Student: The target is a bacteriocin immunity protein from Lactobacillales: MVKISKESQLIEEISGLIDNSNISTQELEILSNAKNKLEQKKYTPKVIAELKSDLAPLARNLSLSKDVVSFYARLSQEFIDRGQRGMWIFPTR

The starting binder is a nanobody: ELQLVESGGGLVQAGGSLTVSCAASGFAGDEYVMGWSRQAPGKERELVAMINTKGGTNYADTVEGRFTISRDNAKNTLYLQMNSLKPEDTAMYYCVAYIVGRITARVPSSNYWGQGTQVTVSG

Predicted structure:
């Protein structure tokens, strides 16, 4: 039995979002690109950083759909590296 | 082998209508979110319409109310009906498919693109 990795869990979350009619066309493109990079074995922390960067303008404009705003919040909490005041739940250094 | 082939592009006057279609082969159609992406020269690509595996649709604000995406799973064909066309709609239109699940040996990529069909709106 293959152990489910954090990368695999992320791919499965994105796959569920992609089939959601409540996401925008911009969100679909951003999410699909990230999924493709993860499935091509690109370096996961870099893909996550790019994904957060791509979603950030939509978040600032209050344009994220309900399910994607929740996903974006979890991304920020689960994959943040330790640093300034804004680093919170998961990363250590 | 998975393939997407667009057709129906052409020259149309502003205010006119046009339907483009996409023949999909090698697809199990209920496993893909499908859509239409467009790109004008020197512009970024824009996904303008999408339809999910259950028939739910969404549109870019730039085309909402004017464009309608539809899908005939029996014929494995995707359509985009474009009404009230504007010169700004001039672009190469690509059929796109996004697999919902994981890639496999039979489906080796998560994203598929056709070769495109040109739509030119004059006036």
């Amino acid at each position: 039995m293959v152990k489910i990795s954090k990368e695999s869990q992320l791919i499965e979350e994105i796959s569920g979002l992609i089939d959601n009619s409540n996401i925008s066309t911009q969100e679909l493109e951003i999410l699909s690109n990230a999924k493709n990079k993860l499935e091509q074995k690109k370096y996961t922390p870099k893909v996550i950083a790019e994904l957060k960067s791509d979603l950030a303008p939509l978040a600032r404009n209050l344009s994220l759909s309900k399910d994607v705003v929740s996903f974006y919040a979890r991304l920020s909490q689960e994959f943040i590296d330790r640093g300034q005041r804004g680093m919170w739940i998961f990363p250590t250094r | 082998e998975l393939q997407l082939v667009e057709s129906g592009g052409g020259l149309v006057q502003a205010g006119g209508s046009l339907t483009v279609s996409c023949a999909a082969s090698g697809f199990a159609g209920d496993e893909y979110v499908m859509g239409w992406s467009r790109q004008a020269p020197g512009k970024e690509r824009e996904l303008v319409a999408m339809i999910n595996t259950k028939g739910g649709t969404n549109y870019a604000d730039t085309v909402e109310g004017r464009f309608t995406i539809s899908r005939d799973n029996a014929k494995n064909t995707l359509y985009l009906q474009m009404n009230s066309l504007k010169p700004e709609d001039t672009a190469m239109y690509y059929c796109v498919a996004y697999i919902v699940g994981r890639i496999t040996a039979r489906v080796p990529s998560s994203n598929y693109w056709g070769q495109g069909t040109q739509v030119t709106v004059s006036g």

How does it sit?

Tutor: Every structure and outcome here is a prediction, not a measurement. Numbering runs sequentially along each chain, with no antibody scheme. The nanobody covers a mostly helical surface. Its CDR2 loop gathers around target Asp19 and the loop that follows, while framework Leu47 lies against target Thr25, Leu28 and Glu29. CDR3 reaches from target Ser8 and Ser15 across to Lys35 and Glu39.

Student: The first mutant swaps Thr57 to Phe in CDR2, with Tyr98 to Arg and Ile103 to Gln in CDR3. Thr57 grazes target Ser21, Tyr98 rests on target Leu28 and Ser32, and Ile103 lies against target Glu39, hydrogen-bonding to it through its backbone. Stronger binder, weaker binder, or no change?

Tutor: A far weaker binder is predicted, with no reliable pose. Putting a charge beside target Leu28 may be costly, but the three swaps cannot be separated.

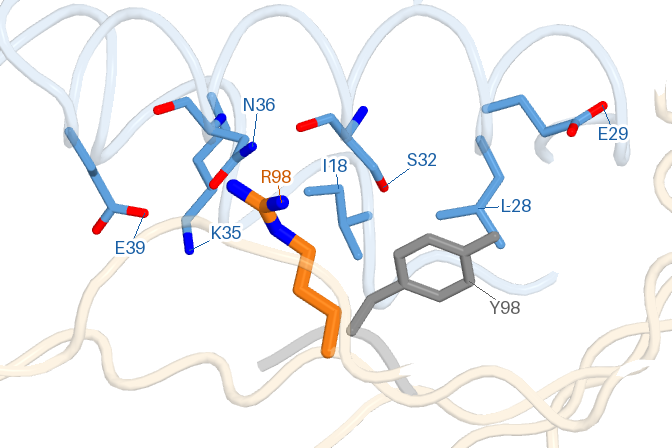
Tyr98 to Arg is overlaid on the earlier pose near target Leu28 and Ser32, with the old side chain gray, the new one orange and target residues blue. In every panel, a dashed line is a polar contact in that particular model; some don't hold up in repeat predictions, and the text doesn't count them.

Student: Take Arg102, Ile103 and Asn111 in CDR3, each swapped to Tyr. Arg102 hydrogen-bonds to target Ser8 and touches Ile11, Ile103 holds target Glu39, and Asn111 skims target Ser32, Asn33 and Asn36. Would this bind weaker than the running best, or stronger?

Tutor: Weaker, the prediction says. Three rings may fit this largely polar patch poorly, though the pose is too uncertain to tell.

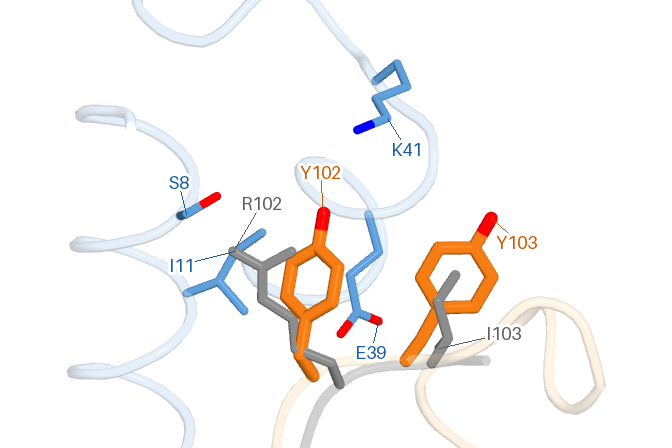
Arg102 to Tyr and Ile103 to Tyr appear with target Ser8, Ile11 and Glu39.

Student: Glu31 in CDR1 has no lasting target contact. Does Glu31 to Arg make the nanobody bind better?

Tutor: Yes, predicted binding goes up greatly, and this becomes the running best. Arg31 forms a salt bridge with target Asp19. The swap probably turns repulsion between two acids into attraction.

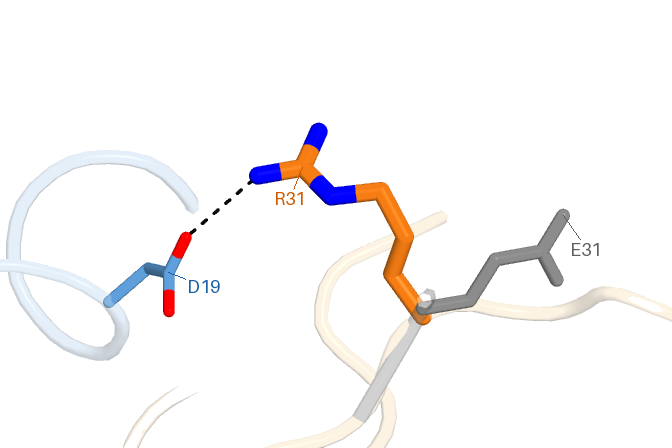
Glu31 to Arg is shown beside target Asp19.

Student: With Arg31 kept, rate Val33 to Lys, Asn58 to Thr and Asn111 to His together. Val33 in CDR1 leans on target Asp19, Asn58 in CDR2 hydrogen-bonds to the backbone of target Ile23, and Asn111 makes only glancing contact.

Tutor: Very harmful, by the prediction, and no dependable pose emerges. Lysine might crowd the space valine fills, or threonine might miss the backbone bond, but neither is tested alone.

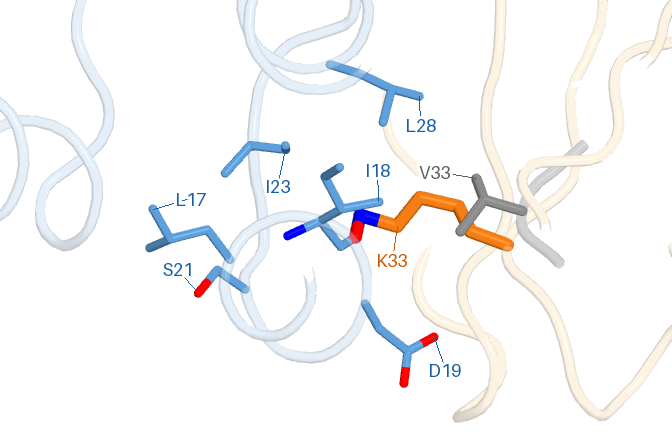
Val33 to Lys is drawn with target Ile18, Asp19 and Leu28.

Student: Lys54 in CDR2 makes a salt bridge with target Asp19. Sort Lys54 to Arg: stronger, weaker, or no change?

Tutor: No real change is expected, so Lys54 stays. Arg54 only brushes target Asp19, while binder Ser110 gains a backbone hydrogen bond to target Asn36. Perhaps that compensates, or perhaps this bridge matters little with Arg31 present.

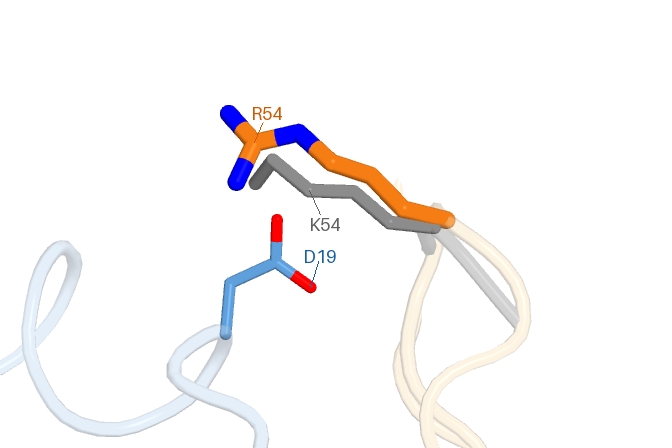
Lys54 to Arg appears next to target Asp19.

Student: Now Asn58 to Met, Ile103 to Ser and Asn111 to Thr. The first two old residues bond to target Ile23 and Glu39 respectively, and the third skims target Asn36. Weaker or stronger?

Tutor: Much weaker, as modelled. Met58 touches target Ile23 without the hydrogen bond, and Ser103 has no stable contact. Binder Met50 also loses target Thr25, and binder Val100 its bond to target Ser15. Thr111 gains a hydrogen bond to target Asn36, apparently too little to offset such widespread losses.

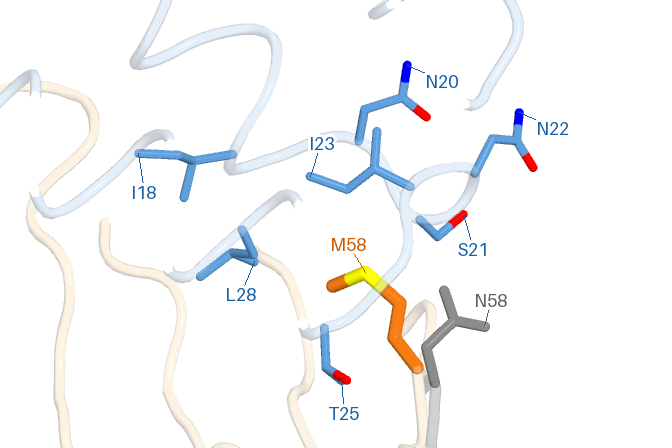
Asn58 to Met is shown among target Ser21, Asn22 and Ile23.

Student: Does Asn58 to Tyr alone, replacing the amide that bonds to target Ile23, improve binding?

Tutor: No, it is predicted to bind far worse, without a trustworthy pose. A small amide suits the exposed backbone of that target loop, and a rigid ring probably cannot take its place.

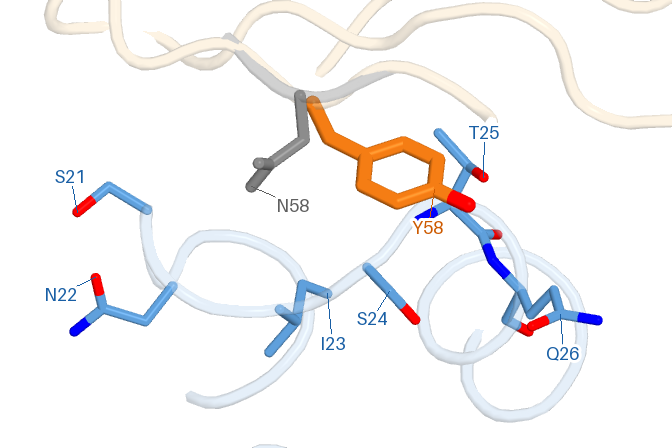
Asn58 to Tyr is overlaid on the earlier pose by target Asn22, Ile23 and Ser24.

Student: Rate Thr53 to His, Asn58 to Trp and Tyr98 to Ser. Thr53 in CDR2 hydrogen-bonds to target Asp19 through both side chain and backbone, Asn58 holds target Ile23, and Tyr98 covers target Leu28 and Ser32.

Tutor: Severely harmful to predicted binding. The placement is uncertain, but another ring at position 58 is a plausible cause, given the tyrosine result. The other swaps may add to it.

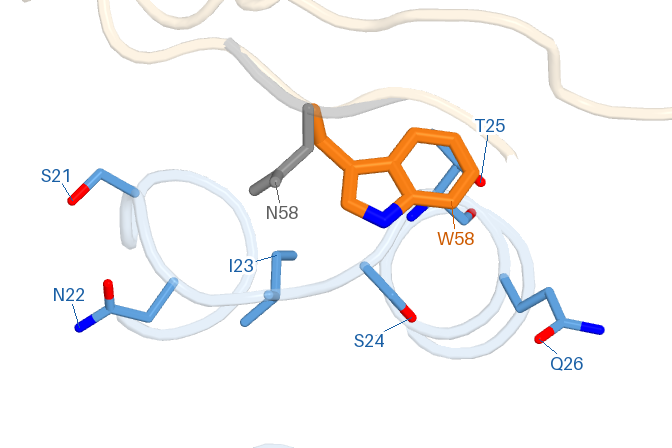
Asn58 to Trp is laid onto the earlier pose near target Ile23, Ser24 and Thr25.

Student: Ile103 lies against target Glu39 and bonds to it through its backbone. Which bin for Ile103 to Lys: stronger, weaker, or unchanged?

Tutor: Weaker, as computed. Lys103 still touches target Glu39, but the backbone bond is gone and no salt bridge appears. Loop geometry seems to matter more here than a nearby opposite charge.

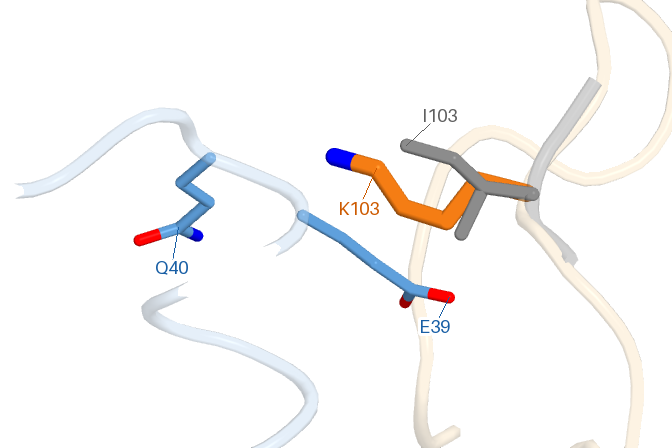
Ile103 to Lys is drawn with target Glu39 and Gln40.

Student: Asn52 in CDR2 touches target Asp19 and hydrogen-bonds to its backbone. Would Asn52 to Lys bind weaker or stronger?

Tutor: Probably neither; the predictions are roughly equal, and Asn52 stays. Lys52 still touches target Asp19 but bonds to the backbone of target Ser21, which looks like an even trade.

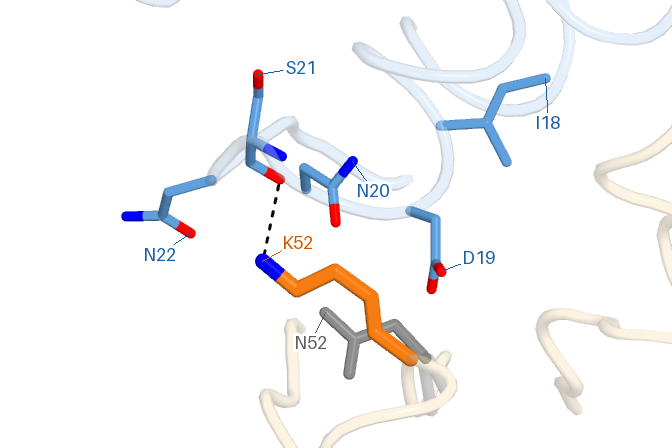
Asn52 to Lys appears with target Asp19, Asn20 and Ser21.

Student: Tyr98 rests on target Leu28 and Ser32. Does Tyr98 to Phe help binding?

Tutor: No, predicted binding falls sharply. Phe98 rests on the same residues, so the contacts do not explain it. The missing hydroxyl might support the shape of CDR3, but that is conjecture.

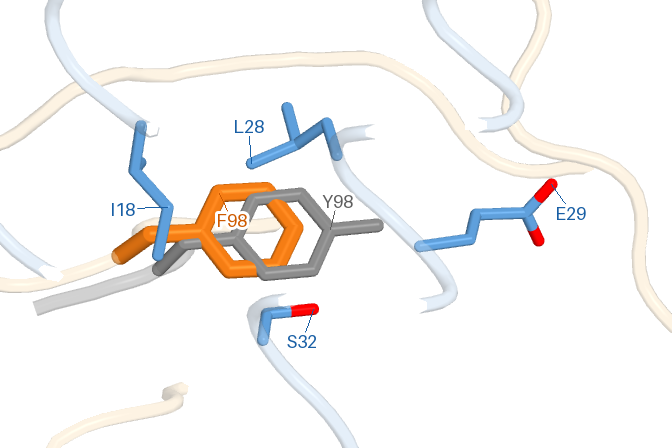
Tyr98 to Phe is shown against target Leu28 and Ser32.

Student: Rate Asn52, Thr53 and Asn58 all swapped to Arg. The first two hold target Asp19, and the third target Ile23.

Tutor: Neutral in the prediction, so none is kept. Arg52 bonds to the target backbone at Ile18, Asp19 and Asn20, and Arg58 does so at Asn22 and Ile23. Binder Ser109 gains a bond to target Asn36, while Arg53 loses steady contact. Gains and losses may cancel. Position 58 can evidently hold a long side chain here, perhaps because arginine is flexible and still donates hydrogen bonds.

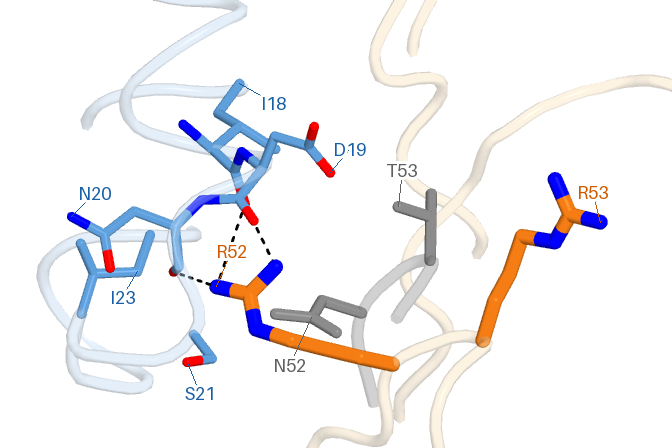
Asn52 to Arg and Thr53 to Arg appear with target Ile18, Asp19, Asn20 and Ser21.

Student: Sort Asp30 to Ile in CDR1, with Thr104 to Ser and Ala105 to Pro in CDR3. None of the old residues keeps contact with the target. Stronger, weaker, or no change?

Tutor: Stronger, by the prediction, and all three join Arg31 in the running best. The new residues make no steady contact either, so any reason is indirect. Proline may stiffen CDR3, or losing Asp30 may ease repulsion from an acidic surface. No single swap can take the credit.

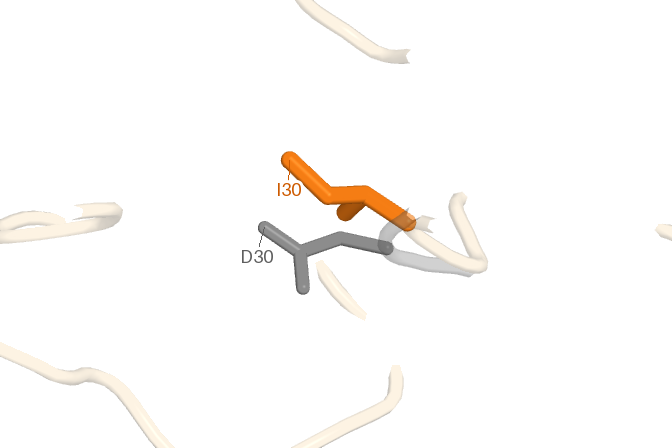
Asp30 to Ile is shown, with no target residue near enough to draw.

Student: On that background, take Tyr98 to Phe, Arg102 to Tyr and Asn111 to Leu. Tyr98 covers target Leu28 and Ser32, Arg102 now touches target Ile11 and forms a salt bridge with Glu12, and Asn111 grazes target Ser32 and Asn36. Weaker or stronger?

Tutor: Weaker is the expectation. Phe98 keeps its partners, and Leu111 just brushes target Ser32. Tyr102 lies on target Ile11 and Glu12, trading the bridge for hydrogen bonds to Glu12 and the Ser8 backbone. Binder Ser110 gains a bond to target Lys35. Phe98 is a likely culprit, since it hurts on its own.

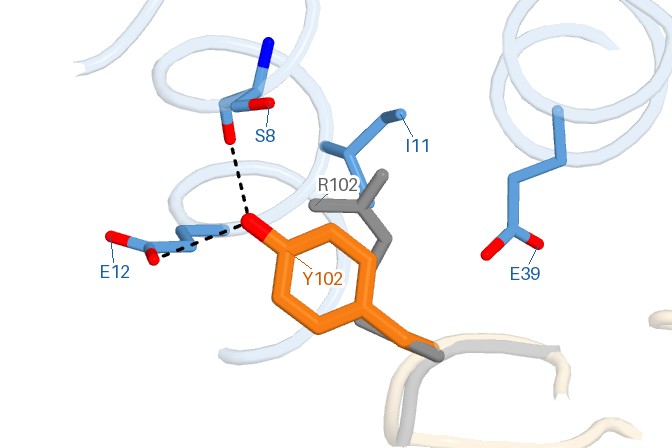
Arg102 to Tyr is drawn with target Ser8, Ile11 and Glu12.

Student: Ser109 in CDR3 hardly reaches target Asn36 and Gln40. Does Ser109 to Ala improve binding?

Tutor: No, computed binding stays about the same, and Ser109 remains. Ala109 has no lasting contact, suggesting those light touches contribute little.

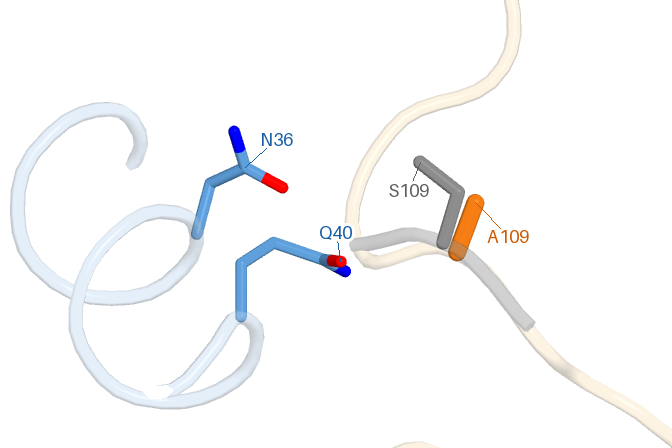
Ser109 to Ala appears near target Asn36 and Gln40.

Student: Rate Arg31 to Ser, Asn58 to Gln and Tyr98 to Arg. Arg31 pairs with target Asp19, Asn58 bonds to target Ile23, and Tyr98 sits on target Leu28 and Ser32.

Tutor: Very harmful, as modelled, with no convincing pose. Serine cannot keep the salt bridge, which probably accounts for part of the loss, though two other sensitive positions change with it.

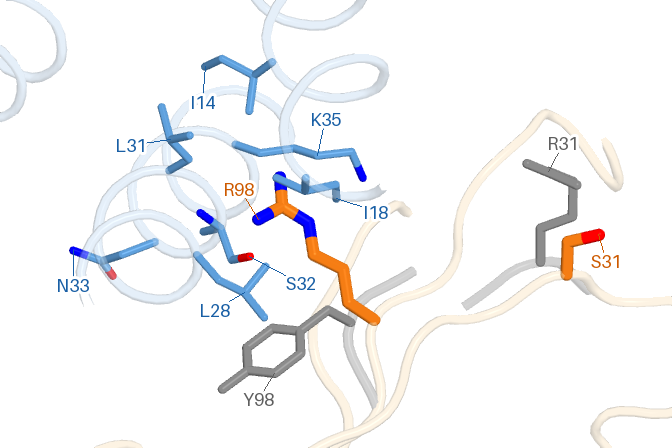
Tyr98 to Arg and Arg31 to Ser are overlaid on the earlier pose, with target Ile18, Leu28 and Ser32.

Student: Sort Tyr98 to Leu alone, at that same patch of target Leu28 and Ser32: stronger, weaker, or no change?

Tutor: A weaker binder is predicted. Leu98 keeps both partners, but binder Met50 loses target Ile23 and Thr25. New hydrogen bonds link binder Asn58 to the backbone of target Ser21, and binder Ser110 to target Lys35. The smaller side chain may let the interface shift at the expense of neighbouring packing.

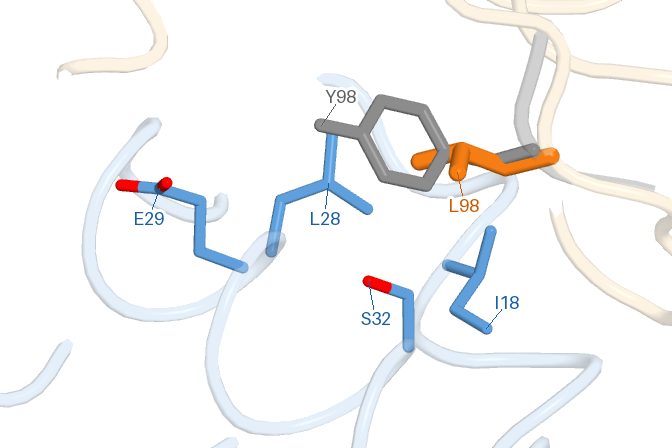
Tyr98 to Leu is shown with target Leu28, Glu29 and Ser32.

Student: Would Ile103 to Pro bind weaker or stronger? Ile103 still has its contact and backbone bond with target Glu39.

Tutor: Weaker, the prediction says. Pro103 touches target Glu39, but proline has no backbone NH to donate, which probably explains why the bond disappears. Binder Asn52 and Lys54 also lose target Asp19, so the disturbance seems to spread.

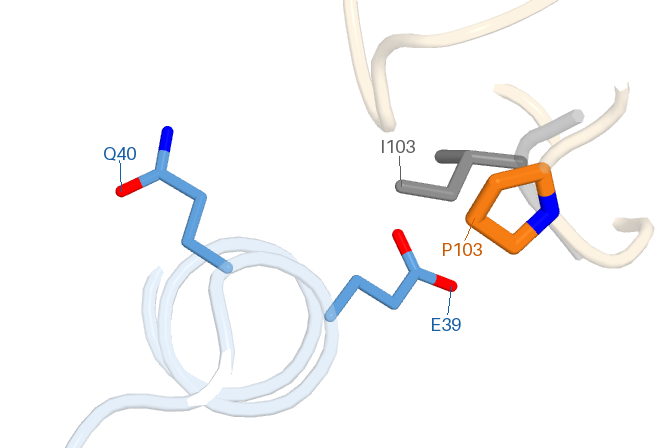
Ile103 to Pro appears beside target Glu39 and Gln40.

Student: Gly56 in CDR2 lightly touches target Ser21. Does Gly56 to Thr make binding better?

Tutor: No, predicted binding is about the same, so Gly56 stays. Thr56 presses against target Ser21 and hydrogen-bonds to it, but that may only repay the cost of displacing water or replacing glycine.

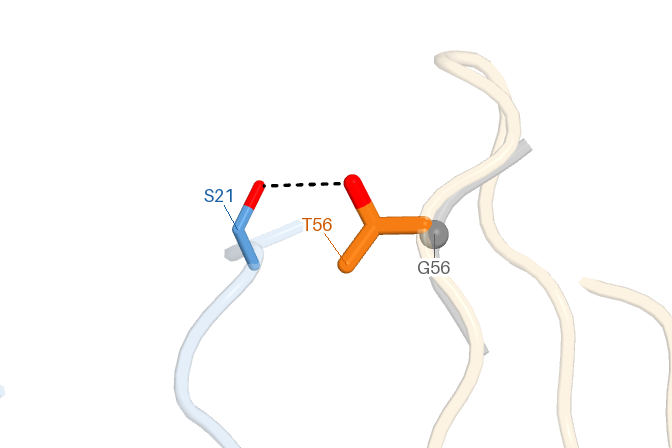
Gly56 to Thr is drawn beside target Ser21.

Student: Which design is best overall?

Tutor: The one carrying Asp30 to Ile, Glu31 to Arg, Thr104 to Ser and Ala105 to Pro. It is predicted to bind far better than the start, with a confidently modelled interface. Its sequence is: ELQLVESGGGLVQAGGSLTVSCAASGFAGIRYVMGWSRQAPGKERELVAMINTKGGTNYADTVEGRFTISRDNAKNTLYLQMNSLKPEDTAMYYCVAYIVGRISPRVPSSNYWGQGTQVTVSG

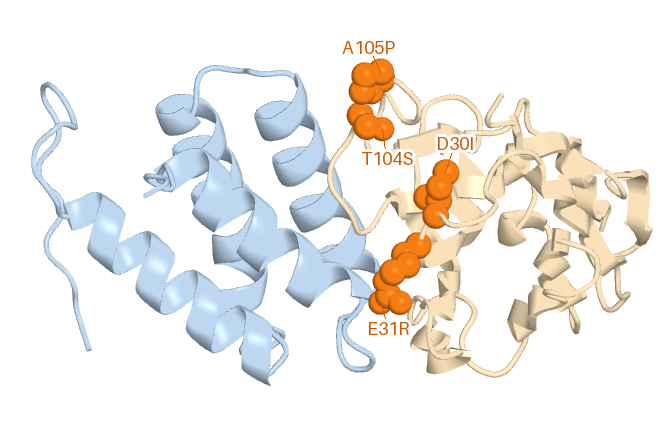
The whole final complex shows the target in pale blue, the binder in pale orange and the side chains that differ from the start as orange spheres.

Student: So what does this target want from a binder?

Tutor: The predictions favor surrounding target Asp19 with positive charge and hydrogen bonds, especially through binder Arg31, with Val33, Asn52, Thr53 and Lys54 alongside. Further positive charge in CDR2 brings no clear gain. They favor a donor such as Asn58 that reaches the backbone of target Ile23, tyrosine at 98 over target Leu28 and Ser32, and Ile103 with its backbone bond to target Glu39. Binder Leu47 and Met50 supply nonpolar packing, though neither is varied, and Ile30, Ser104 and Pro105 help as a group without steady contact.

The predictions disfavor an acid at binder position 31, aromatic rings at 58, Phe or Leu in place of Tyr98, and Lys or Pro in place of Ile103.